Edits to a minibinder against a DUF3168 domain-containing protein

The starting design was a 64-residue helical minibinder, and the prediction gave it no well-defined position on its target, a DUF3168 domain-containing protein. All structures and outcomes here came from a structure prediction model and are presumably reasonable guesses, but none was measured.

Target sequence: MDVIGLAAEALKPISDEGTIVQQGWYDESLKRLHVTLWKLRDTEDAHSDDECEIEAASIQVNIWSRSDQQTLVKRIKRLMKKNGFLFQEGNDQTETDTGIFINAMRFLILKEAEETEE

Starting design: MNLYKIPFTLADVRDILENSDMDEDFKKEVFKLLGGGSPKRVKFLARIMIEYYPNEVIAWLRRQ

The predicted pose of the binder on its target:
């Protein structure tokens, strides 16, 4: 499962409107609001058994900005939900060293595994 | 308490989903994936419930 690709596709409406959405973590060079996608849990342990029928993957979606972005948070949650992601938890914080505000969101996606041809 | 050692049945998983305070969209997805409730699906989905909603599983257990 390409969880980063699935999340990027889910968030295409906001990226089409000019919001930076990219894989990775905080990008100091951007100097503007941006959204990052970070894979949290590898589905390898769930797939170690050849008979595993379901894939599970987790992803963290962070908004990096100067202040709390609750309108964008709500929109991201709706877009992710529309695309099969399950919201797990949020954590809003300010990085003490930089003063940058973070709206952190974690999502889970569950899917039927592809059939094994071997 | 080691929740991963408990042999949850299909009936247990269904009852947890109906009677716990888990996110409703999560419940809906788990019900869909549970299907006919093969032993492997029951075991896997029970582990997912424990991983992401351990307190809700514990609360259900205490009511039994």
């Amino acid at each position: 499962m390409d969880v980063i690709g699935l999340a990027a596709e889910a968030l295409k409406p906001i990226s089409d409107e000019g919001t930076i959405v990219q894989q990775g973590w905080y990008d100091e060079s951007l100097k503007r609001l941006h959204v990052t996608l970070w894979k949290l849990r590898d589905t390898e342990d769930a797939h170690s058994d050849d008979e595993c029928e379901i894939e599970a993957a987790s992803i963290q979606v962070n908004i990096w900005s100067r202040s709390d972005q609750q309108t964008l948070v709500k929109r991201i949650k709706r877009l992710m939900k529309k695309n099969g992601f399950l919201f797990q938890e949020g954590n809003d914080q300010t990085e003490t060293d930089t003063g940058i505000f973070i709206n952190a969101m974690r999502f889970l996606i569950l899917k039927e595994a592809e059939e094994t041809e071997e | 308490m080691n929740l991963y050692k408990i042999p949850f049945t299909l009936a247990d998983v269904r009852d947890i989903l109906e009677n716990s305070d888990m996110d409703e969209d999560f419940k809906k997805e788990v019900f869909k994936l549970l299907g006919g409730g093969s032993p492997k699906r029951v075991k896997f989905l029970a582990r997912i419930m424990i991983e992401y909603y351990p307190n809700e599983v514990i609360a259900w257990l205490r009511r039994q």

Each round edited the best design so far, called the parent, and was compared with it. Edited positions always belong to the binder.

Round 1 changed D to G at position 25, in the second helix, and came out behind in the prediction. The binder found no settled position with either residue, so contacts could not explain the result. Glycine tends to destabilize helices, which may have contributed. The starting design remained the parent.

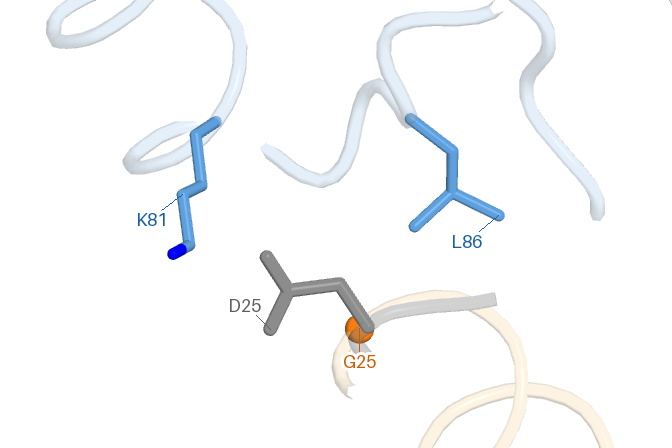
D to G at binder position 25 near target K81 and L86, with the old side chain in gray, the new one in orange and target residues in blue. Each close-up shows one of several predicted models, with close polar atoms joined by dashes; some don't hold up in repeat predictions, and the text doesn't count them.

Round 2 replaced F with Q at position 44, in the third helix. This design came out ahead and became the parent. The binder now docked in a defined way, with Q44 lying against target E53 and hydrogen bonding to the backbone of target E53 and I54. An amide can pair with exposed backbone groups along a strand, as a phenyl ring cannot, and this probably helped fix the binder in place.

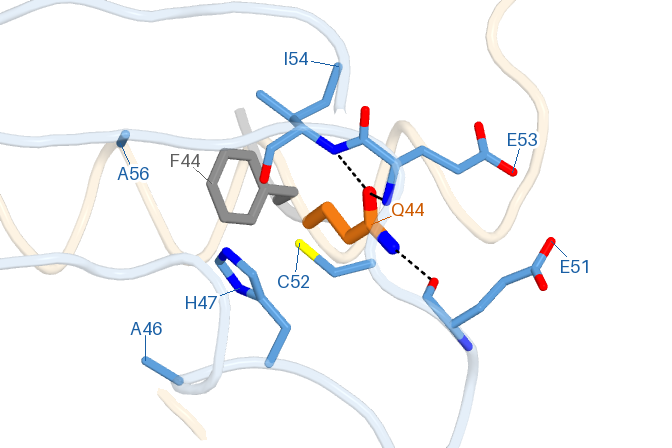
F to Q at binder position 44, with target residues including E51, C52, E53 and I54.

In round 3, Q to Y at position 44 fell behind the parent and was dropped. The glutamine's hydrogen bonds went, and the docking became uncertain again. Both aromatic residues tried here had left the binder unplaced, suggesting that the site suited a slim, flexible amide better than a ring, even one bearing a hydroxyl.

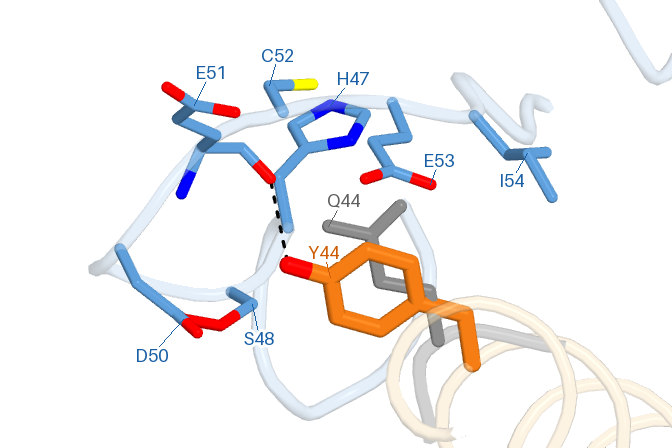
Q to Y at binder position 44, with target C52, E53 and I54 among the residues drawn.

Round 4 combined R to Y at position 41 with L to Y at position 45, both in the third helix. The prediction put the pair far behind, and neither was kept. In the parent, binder R41 formed salt bridges with target E53 and E112, while binder L45 rested on target I54. The edited binder had no reliable placement. Losing the positive charge beside these glutamates was a plausible cause, but so was crowding at position 45.

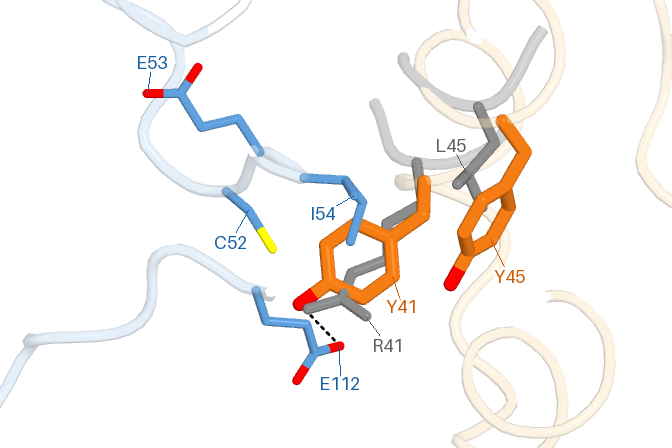
R to Y at binder position 41 and L to Y at position 45, with target C52, E53, I54 and E112.

Round 5 changed P to E at position 7, in a loop near the N terminus, and came out ahead. Neither residue made lasting contact with the target, so the interface offered no explanation. An effect on the binder's own fold or charge was possible. E7 was carried forward.

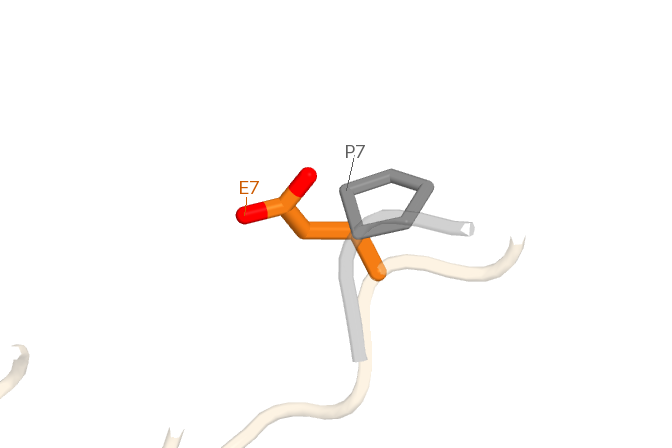
P to E at binder position 7, with no target residue close enough to be drawn.

The edit in round 6, L to A at position 33 in the second helix, landed far behind and was discarded. The leucine had nestled against target I54 and L110, and with alanine the model could no longer place the binder with confidence. A methyl group was presumably too short to cover this hydrophobic patch.

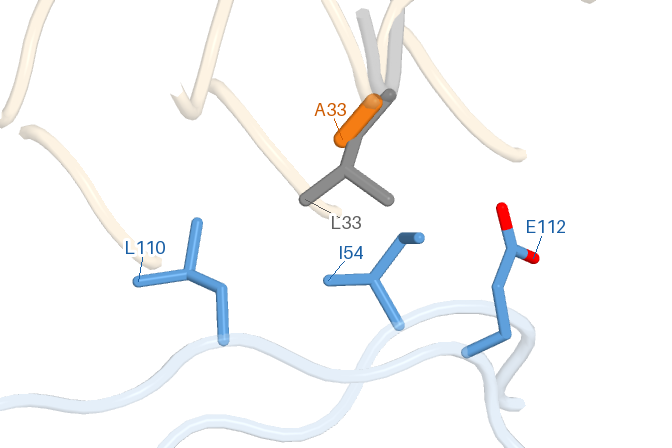
L to A at binder position 33, with target I54, L110 and E112.

Round 7 tried E to Q at position 29, also in the second helix, and finished about level with the parent, which was retained. Binder E29 had leaned on target L110, whereas Q29 leaned on target L86, and binder Y53 picked up a hydrogen bond to target Q88. Removing the charge at constant side-chain length thus rearranged contacts without a net predicted benefit.

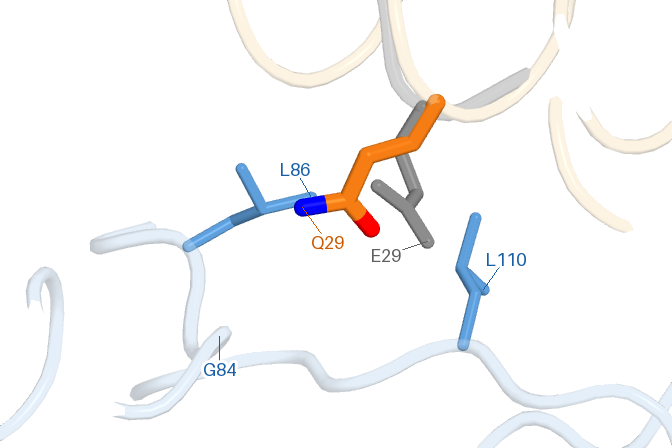
E to Q at binder position 29, with target G84, L86 and L110.

In round 8, L to F at position 45 left the prediction essentially unchanged and was not adopted. The phenylalanine sat against target I54 as the leucine had, while binder L33 lost its contact with that residue. The larger side chain may simply have taken over some of the same surface. Since a ring was tolerated here, suspicion for round 4 shifted toward the loss of binder R41, although the tyrosine hydroxyl at position 45 was never tested alone.

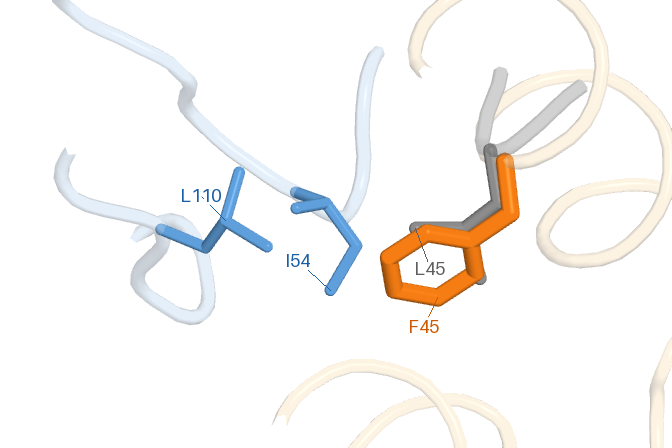
L to F at binder position 45, with target I54 and L110.

Round 9 changed E to S at position 51, in the third helix. It came out even with the parent, so the glutamate stayed. Binder E51 had lain against target R41 in a salt bridge, whereas the serine only grazed target T43 and A46. Meanwhile, binder Y52 gained a hydrogen bond to target S58, and binder Y53 gained one to target Q88. Either the salt bridge contributed little or these new bonds offset its loss.

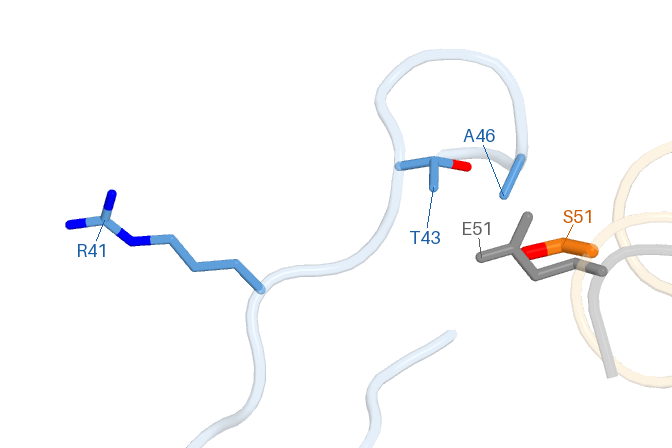
E to S at binder position 51, with target R41, T43 and A46.

Round 10 paired E to R at position 51 with Y to L at neighboring position 52, and came out behind. The binder lost its defined placement, and with it the salt bridge from position 51 and the tyrosine's packing against target S58 and L108. Arginine may have been repelled by target R41, and leucine may have covered the strands less well than a flat ring. The two effects could not be separated, and both edits were dropped.

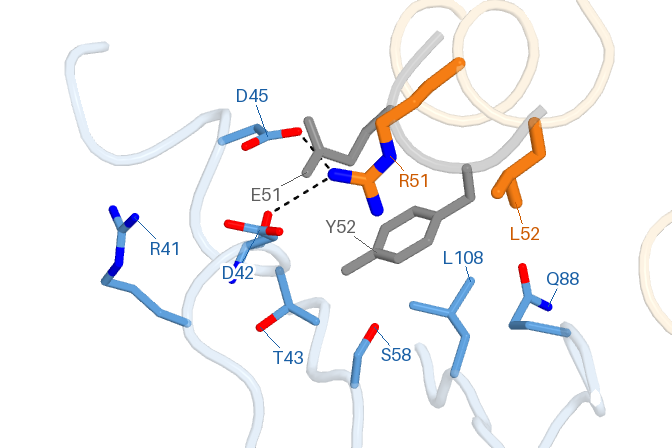
E to R at binder position 51 and Y to L at position 52, with target residues including R41, S58 and L108.

Round 11 introduced D to L at position 25 and R to I at position 41. The result was far behind in the prediction, and the parent stood. Binder D25 had formed a salt bridge with target K81, and binder R41 had paired with target E53 and E112. With hydrophobic residues at both positions, no dependable docking remained. Both designs lacking this arginine had now fallen far behind, which pointed to its importance, though each carried another edit.

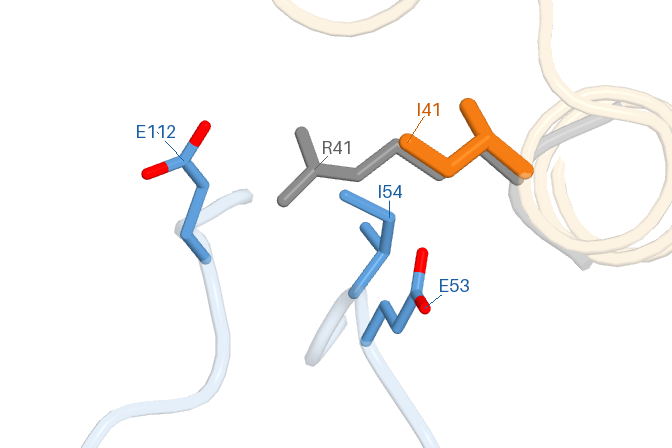
R to I at binder position 41, with target E53, I54 and E112.

With Y to M at position 53, in the loop after the third helix, round 12 moved ahead and supplied a new parent. The tyrosine had no persistent target contact in the old parent, but methionine reached target L108, its flexible nonpolar chain apparently suiting that leucine. Other contacts shifted too. Binder M22 met target L86, binder D23 took over the salt bridge to target K81 from D25, and binder F26 and E29 drew away from target L110. The gain may have reflected this wider reseating as well.

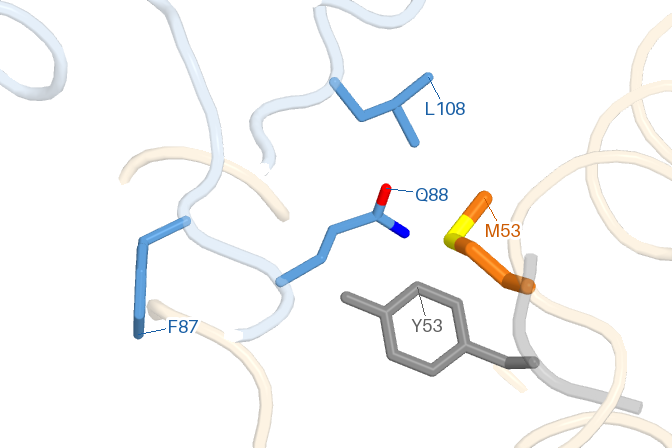
Y to M at binder position 53, with target F87, Q88 and L108.

Round 13 made the edit L to V at position 33, which came out behind and was not kept. Leucine by now touched target I54, L110, K111 and E112. Valine held the rest of this patch but lost L110, and a new contact from binder F26 to L110 evidently did not compensate. As with alanine, shorter reach was the likely problem, and valine also favors helices less than leucine does.

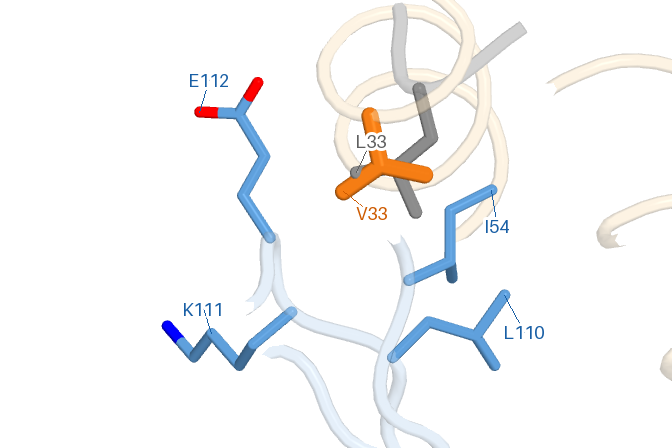
L to V at binder position 33, with target I54, L110, K111 and E112.

Round 14 changed D to S at position 15, in the first helix, and D to P at position 23, in the loop before the second. Together they came out ahead, and both were carried forward. Position 15 had no stable target contact before or after. Position 23 gave up its salt bridge with target K81 and settled against target L86, while binder F26 lost contact with target L108 and binder Q44 stopped packing against target E53. Proline may have stiffened the loop and offered a better nonpolar surface, but neither edit was tested alone.

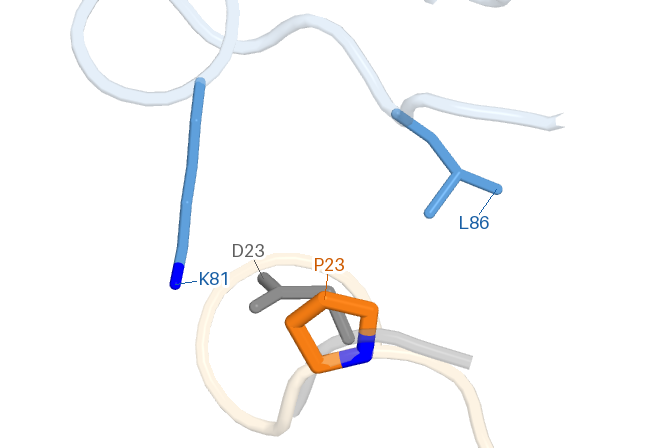
D to P at binder position 23, with target K81 and L86.

In round 15, E to N at position 29 together with I to V at position 50, in the third helix, came out ahead and gave the next parent. Binder E29 had no longer been engaging the target, whereas N29 hydrogen bonded to the backbone of target L110. Position 50 made no regular contact with either side chain. The shorter amide may have met the backbone in a way glutamine had not in round 7, although the parent differed and V50 could have contributed indirectly.

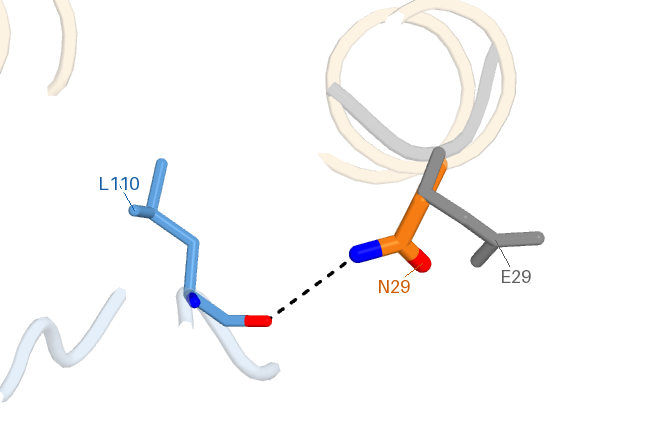
E to N at binder position 29, with target L110.

Round 16 combined P to G at position 23 with L to F at position 33, and the prediction placed it far behind. Binder P23 had been resting on target K81 and L86, but glycine only brushed K81. Binder F33 kept target I54 and E112 and added E53, but lost L110 and K111. The hydrogen bond from binder N29 also disappeared, while binder F26 moved onto target L108 and L110. A looser loop, an oversized ring or both may have displaced the second helix. Both edits were discarded.

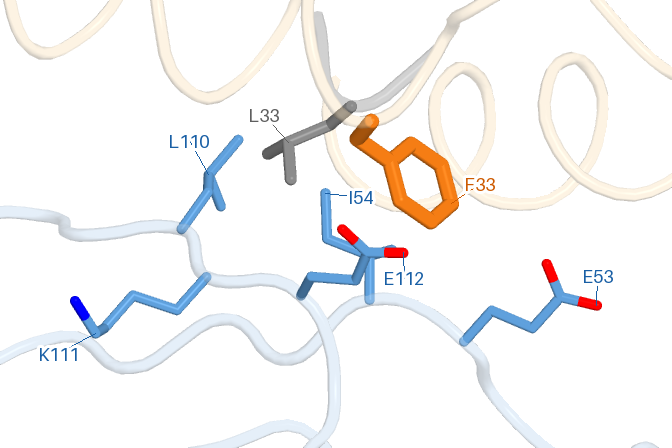
L to F at binder position 33, with target E53, I54, L110, K111 and E112.

Round 17 changed Y to F at position 52 and came out about level, leaving the parent in place. Both rings lay across target R41, D42, A56, A57, S58 and L108, and both residues hydrogen bonded to target Q88 through their own backbone. Phenylalanine gave up the hydroxyl's bonds to the backbone of target D42 and T43, and packed against T43 instead. The ring therefore appeared to matter more than the hydroxyl.

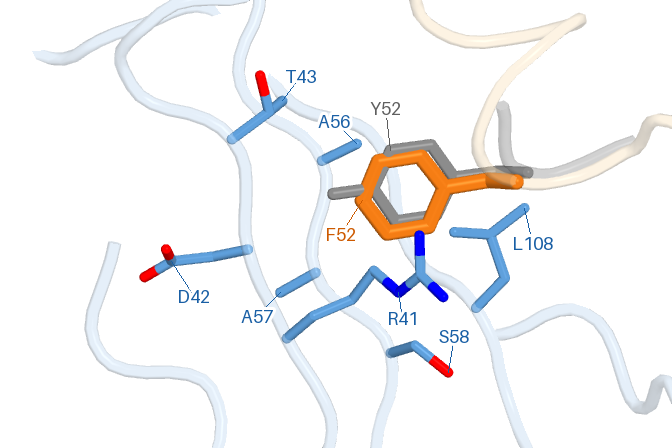
Y to F at binder position 52, with target R41, D42, T43, A56, A57, S58 and L108.

The best design overall was the one from round 15. It came out far ahead of the start, with a confidently predicted interface, and carried E7, S15, P23, N29, Q44, V50 and M53 as its edited residues.

Final design: MNLYKIEFTLADVRSILENSDMPEDFKKNVFKLLGGGSPKRVKQLARIMVEYMPNEVIAWLRRQ

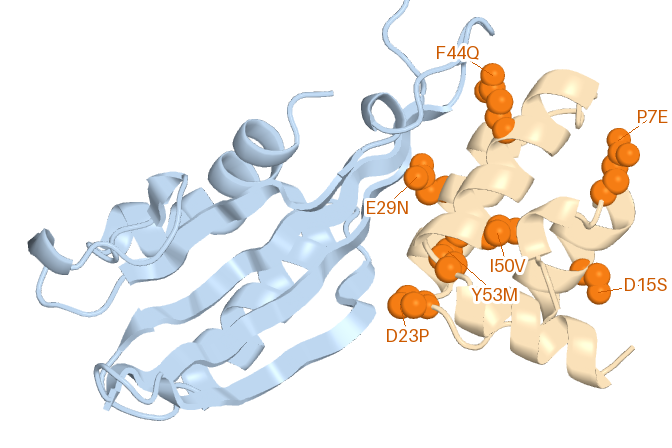
The whole final complex, with the target in pale blue, the binder in pale orange and the side chains that differ from the start as orange spheres.

For this target, the predictions favored a binder that combined hydrophobic cover of the strands with amides directed at the backbone. The clearest preferences were glutamine at binder position 44, bonding to the backbone of target E51, E53 and I54, and leucine at position 33, fitted against target I54 and L110. Binder I48 shared that hydrophobic patch but was never varied. The predictions also favored methionine at position 53 against target L108, and accepted either tyrosine or phenylalanine at position 52. Proline at position 23, beside target L86, and asparagine at position 29, bonding to the backbone of target L110, were supported only as parts of paired edits.

Positive charge appeared to suit the target's acidic patch, where binder R41 paired with target E53 and E112 and the unvaried binder K40 also paired with E53. The salt bridges to target R41 and K81 looked more expendable. The predictions argued against aromatic residues at position 44 and side chains smaller than leucine at position 33. Less certainly, because the evidence came from paired edits, they argued against removing the arginine at position 41, or placing glycine at position 23, phenylalanine at 33, arginine at 51 or leucine at 52.